Designing a minibinder against transcriptional coactivator p15

The target is a bacterial protein annotated as transcriptional coactivator p15, or possibly one domain of it. Its sequence is: MRKSEVPMVVGQVERNEAEVLRISTEEFKGRAYVDVRIYFADNEGEWKPTKKGVTINPDKVDQVIELLREAQEKLKG

The site is mostly strands and loops, with aromatic side chains set among charged ones. The binder is a helical protein of 92 residues, which starts as: SNLTKEEKIELKAEKIADKFEETLKEIVKEAKKENLSVSEVKKIFASVTSSYNRKLDKAEKTEDDIKVAALVRGVMGQMVNEQLEVYKKLLQ

All structures and binding outcomes here come from prediction, not from measurement. Each trial makes one or more swaps in the working design, the best binder so far, and is compared with it.

Problem: G74, in the binder's third helix, grazes target Y33, T55 and N57. Before G74I goes on an order sheet, would you say it hurts binding?

Solution: Yes, predicted binding suffers badly, and glycine stays. The binder can no longer be placed with confidence, which suggests that the helix lies too close to the target to fit isoleucine.

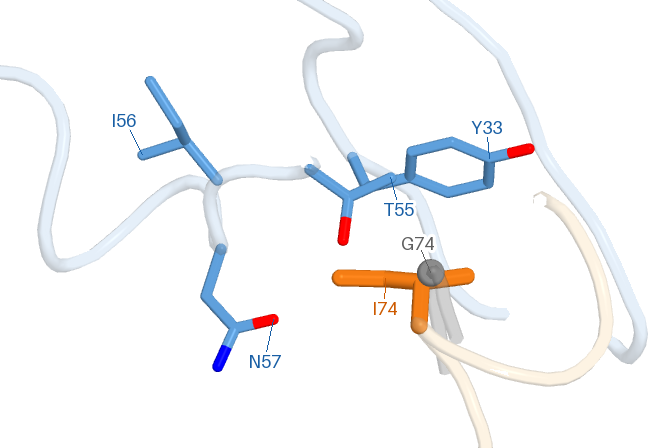
G74I with target Y33, T55, I56 and N57, showing the old residue in gray, the new in orange and the target's in blue. The close-ups each come from a single predicted structure, whose polar contacts are dashed; the text goes by what most predictions agree on, which may be fewer bonds.

Problem: D57, in the binder's second helix, just brushes target K51. What would you expect from D57Q?

Solution: Expect roughly unchanged binding, and the swap is not kept. Glutamine makes no lasting contact, so the original one probably contributes little.

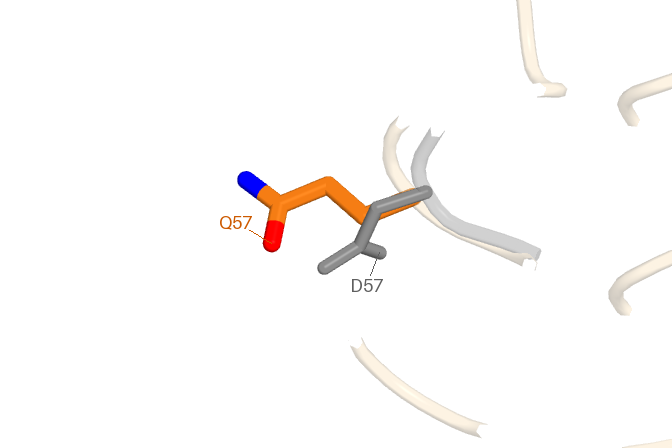
D57Q, with no target residue near enough to draw.

Problem: A13, in the binder's first helix, rests against target F28. Does A13V weaken or strengthen binding?

Solution: It sharply weakens predicted binding, so alanine stays. No reliable bound arrangement emerges, suggesting that even valine is too bulky here.

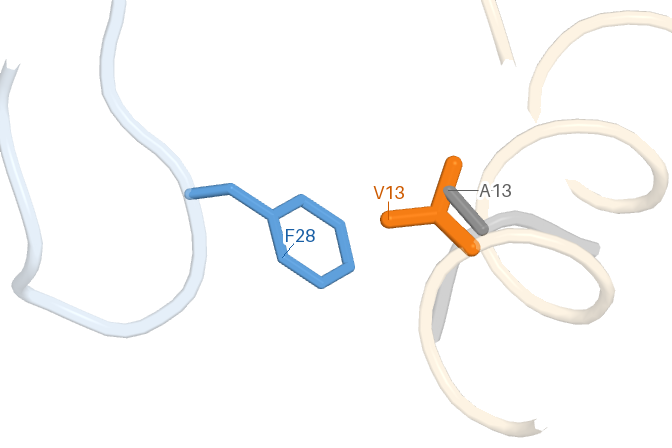
A13V beside target F28.

Problem: Binder S37, in a loop, and T49, in the second helix, have no regular target partner. Q78, in the third helix, lies against target R31 and hydrogen-bonds to the A32 backbone. Do S37T, T49A and Q78I together hurt binding?

Solution: No, they are predicted to be essentially neutral and are set aside. T37 and A49 remain uninvolved, while I78 keeps the packing but cannot make the hydrogen bond.

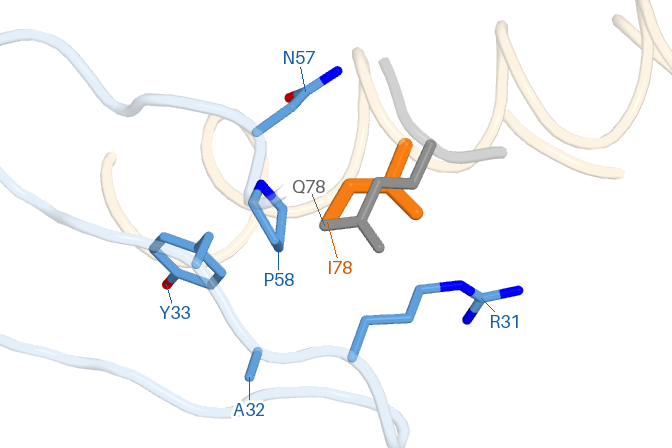
Q78I with target R31, A32, Y33, N57 and P58.

Problem: E60, in a binder loop, leans on target K51. What would you expect from E60R?

Solution: Expect weaker binding, so glutamate stays. Arginine still touches target K51 and hydrogen-bonds to its backbone, but comes near target R37. This positive patch probably prefers an acidic neighbor.

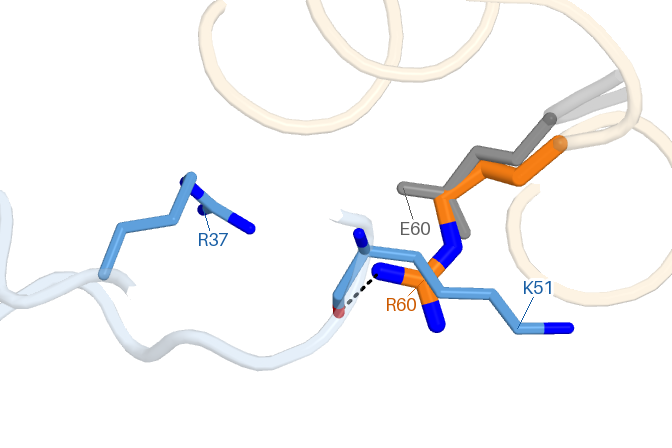
E60R with target R37 and K51.

Problem: A70, in the binder's third helix, makes a backbone hydrogen bond to target Y33. Does A70Q weaken or strengthen binding?

Solution: It strengthens predicted binding and joins the working design. Glutamine hydrogen-bonds to target Y33 and lies against Y33, D35 and R37. Its longer side chain likely fills unused space, with an amide suited to these polar surroundings.

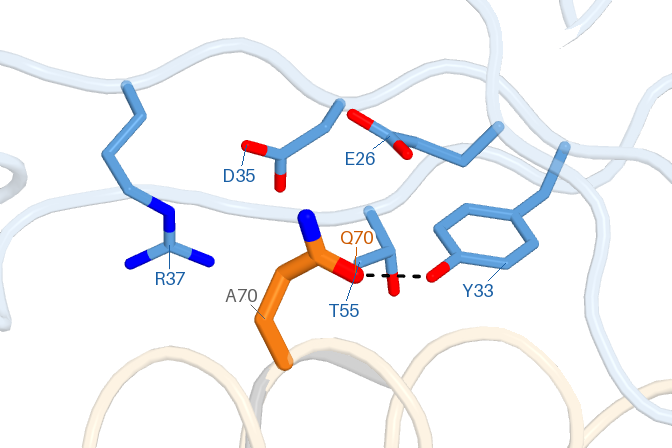
A70Q with target E26, Y33, D35, R37 and T55.

Problem: Binder A13 touches target F28. On the third helix, E63 meets target K48 and P49, forming a salt bridge with the lysine, and V75 covers target F28, R31 and Y33. Do A13Y, E63W and V75N hurt binding?

Solution: Yes, predicted binding suffers greatly, and none is kept. Y13 still meets target F28, but W63 loses the salt bridge. N75 hydrogen-bonds to target Y33 while covering less surface, and binder Q70 loses its hold on that tyrosine. Crowding at position 13 may contribute, but the effects cannot be separated.

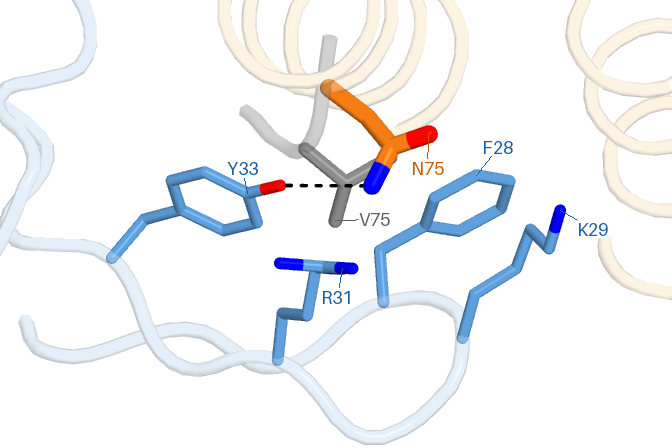
V75N with target F28, K29, R31 and Y33.

Problem: Binder D18, in the first helix, pairs with target K29. On the third helix, I66 sits against target P49, T50 and K51, and E82 pairs with target R31. What would you expect from D18W, I66Q and E82D?

Solution: Expect much weaker binding, so all are discarded. W18 loses its salt bridge and Q66 holds only target K51, although D82 still pairs with target R31. Lost charge pairing and thinner hydrophobic packing are both plausible causes.

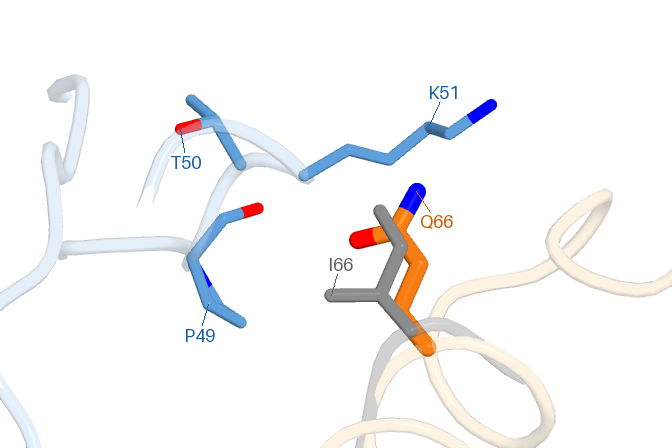
I66Q with target P49, T50 and K51.

Problem: Binder Q78 contacts target R31 and the A32 backbone. Does Q78I alone weaken or strengthen binding?

Solution: Neither; predicted binding is steady, and the working design is unchanged. Isoleucine touches target R31 and P58, perhaps making up for the lost hydrogen bond with nonpolar contact.

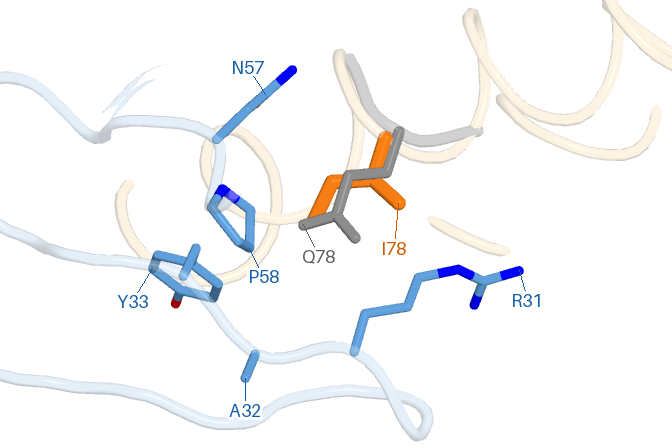
Q78I with target R31, A32, Y33, N57 and P58.

Problem: Along the binder's third helix, L71 touches target F28, V75 covers target F28, R31 and Y33, and Q78 meets target R31 and A32. Would ordering L71H, V75F and Q78I together cost you binding?

Solution: No, predicted binding improves, and all three are carried forward. H71 stays on target F28 and adds a hydrogen bond to Y33. F75 spreads over target F28, K29 and R31, and I78 meets target R31 and P58. Elsewhere, binder Q70 and G77 gain hydrogen bonds to target R37 and N57 respectively, while binder E21 and M79 lose contacts. Since Q78I alone is neutral, the new rings probably matter, though neither is tested separately.

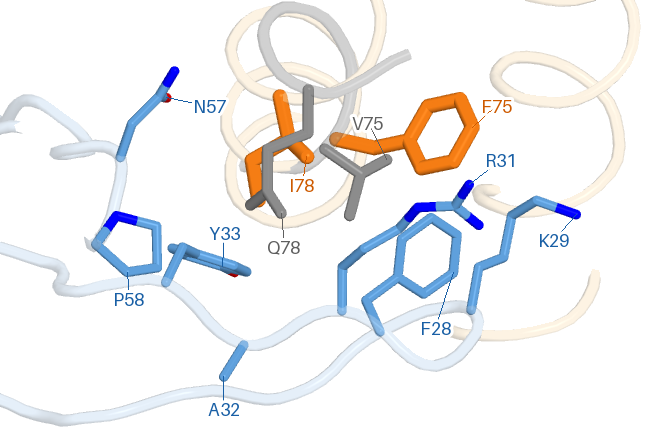
Q78I and V75F with target F28, K29, R31, A32, Y33, N57 and P58.

Problem: Binder E60 touches target K51, and binder E63 holds target K48 and P49. The backbone of G77, in the third helix, hydrogen-bonds to target N57. What would you expect from E60M, E63Y and G77T?

Solution: Expect weaker binding; the swaps are dropped. M60 keeps target K51, Y63 meets target F40 and K48, and T77 adds packing against target N57. However, the salt bridge to target K48 disappears, as does binder Q70's hydrogen bond to target R37. Removing acids beside lysines may cost more than the packing returns.

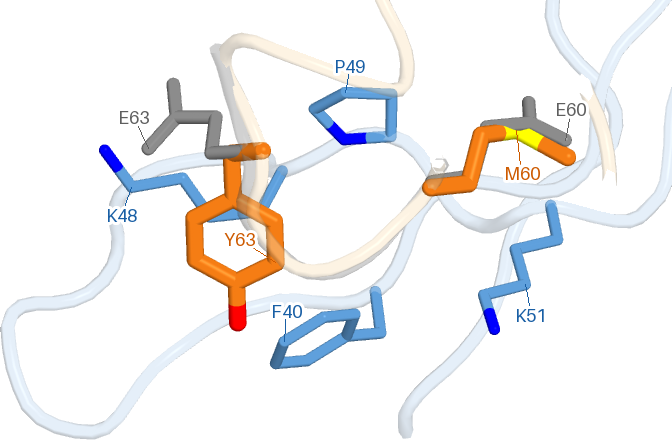
E63Y and E60M with target F40, K48, P49 and K51.

Problem: N81, in the binder's third helix, skims target N57, D59 and K60. Does N81D weaken or strengthen binding?

Solution: Neither, by prediction, so it is not adopted here. Aspartate hydrogen-bonds to target N57 and forms a salt bridge with target K60, but repulsion from target D59 may cancel the gain.

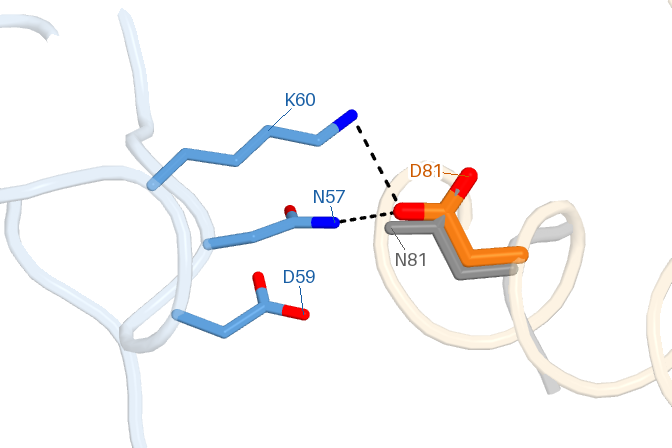
N81D with target N57, D59 and K60.

Problem: Binder Q70 hydrogen-bonds to target Y33 and R37, binder H71 engages target F28 and Y33, and binder I78 meets target R31 and P58. Do Q70I, H71K and I78Q hurt binding?

Solution: Yes, computed binding suffers, and the working design stands. Q78 regains its bond to the target A32 backbone. I70 and K71 still pack against the target but bond to its Y33 only through backbone, so lost side-chain hydrogen bonds are a likely cause.

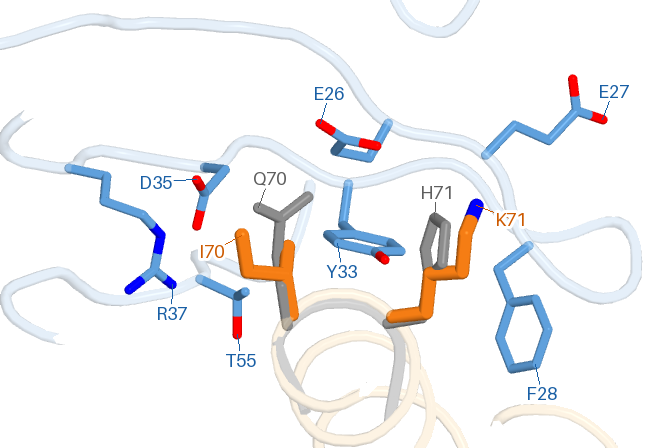
Q70I and H71K with target E26, E27, F28, Y33, D35, R37 and T55.

Problem: Binder A13 still rests on target F28. What would you expect from A13F?

Solution: Expect far weaker binding, so alanine remains. The new ring finds no stable contact, and binder E63 loses its salt bridge with target K48. Together with the valine and tyrosine results, this suggests that bulk here disturbs how the binder sits.

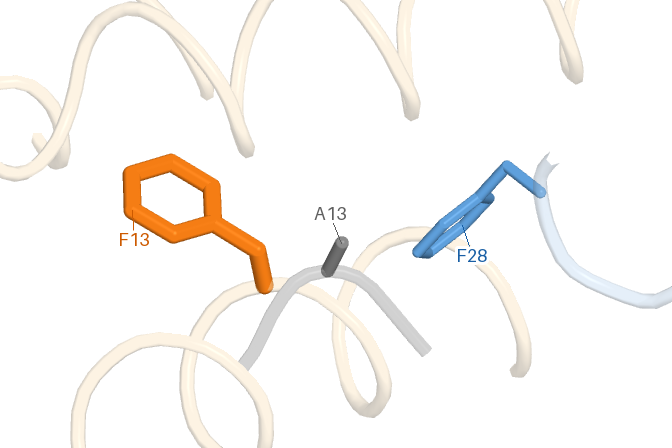
A13F beside target F28.

Problem: Binder F75 covers target F28, K29 and R31. Does F75Y weaken or strengthen binding?

Solution: Neither; modelled binding holds steady, and phenylalanine stays. Tyrosine touches the same residues, so its hydroxyl apparently adds little.

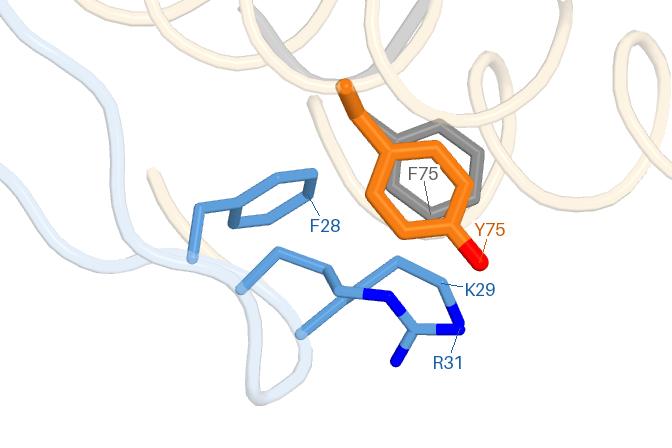
F75Y with target F28, K29 and R31.

Problem: A17, in the binder's first helix, nestles against target F28 and K29. Binder G77 bonds to target N57, and binder I78 touches target R31 and P58. Do A17V, G77T and I78D hurt binding?

Solution: Yes, predicted binding falls steeply, and none is kept. V17 retains its partners, T77 touches target N57 without the backbone bond, and D78 trades target P58 for a hydrogen bond to N57. Binder Q70 also loses target R37. Crowding at the small positions or a charge replacing nonpolar packing could be responsible.

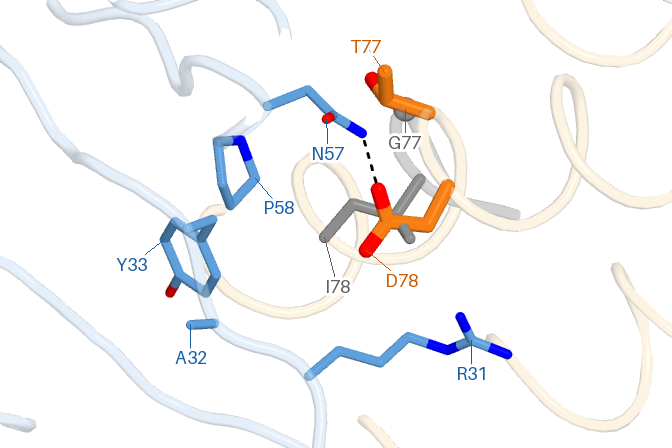
I78D and G77T with target R31, A32, Y33, N57 and P58.

Problem: Binder E10, in the first helix, grazes target F28. On the third helix, M79 brushes target R31, and N81 skims target N57, D59 and K60. What would you expect from E10K, M79W and N81D?

Solution: Expect stronger binding, and all three enter the working design. K10 forms a salt bridge with target E27, hydrogen-bonds to its backbone and lies along F28. W79 settles against target R31, and D81 bonds to target N57 and K60. N81D alone is neutral, so the gain probably involves K10, W79 or the combination.

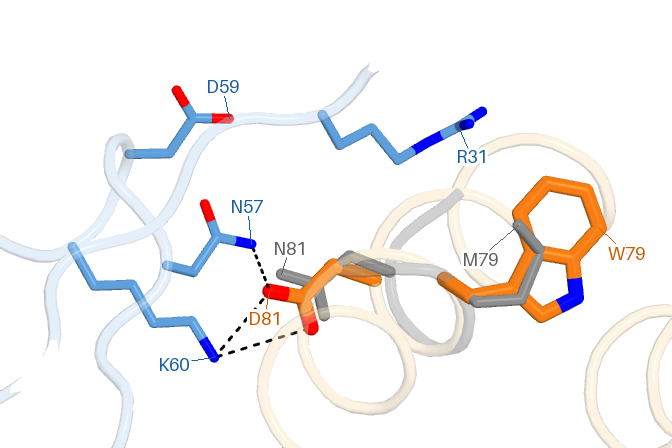
N81D and M79W with target R31, N57, D59 and K60.

The best design carries E10K, A70Q, L71H, V75F, Q78I, M79W and N81D. It is predicted to bind far better than the start, with a confidently modelled interface. Its sequence is: SNLTKEEKIKLKAEKIADKFEETLKEIVKEAKKENLSVSEVKKIFASVTSSYNRKLDKAEKTEDDIKVAQHVRGFMGIWVDEQLEVYKKLLQ

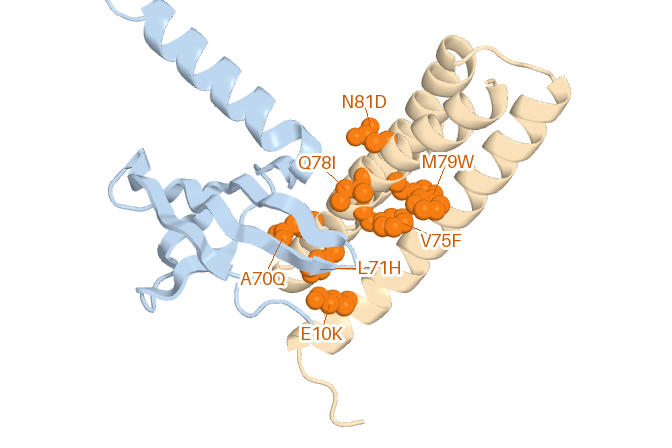
The final complex, with the target pale blue, the binder pale orange and the side chains that differ from the start as orange spheres.

The predictions favor a binder whose first and third helices gather around target F28, K29, R31 and Y33. The clearest single gain is glutamine at binder position 70, reaching target Y33, D35 and R37. Histidine at 71, phenylalanine at 75, isoleucine at 78 and tryptophan at 79 are favored as parts of groups, and tyrosine serves about equally well at 75.

Around that center, they favor complementary charge: binder K10 by target E27, and binder acids at 18 and 21 by target K29, at 60 by target K51, at 63 by target K48 and at 82 by target R31. Binder D81 pairs with target K60 but brings no predicted gain alone, and binder I66 supplies hydrophobic contact around target P49.

They argue most directly against enlarging binder A13 or G74 and against arginine at binder position 60. Grouped swaps add more tentative warnings against enlarging binder A17 or G77, removing the acids that face lysines, and giving up the side-chain hydrogen bonds at 70 and 71.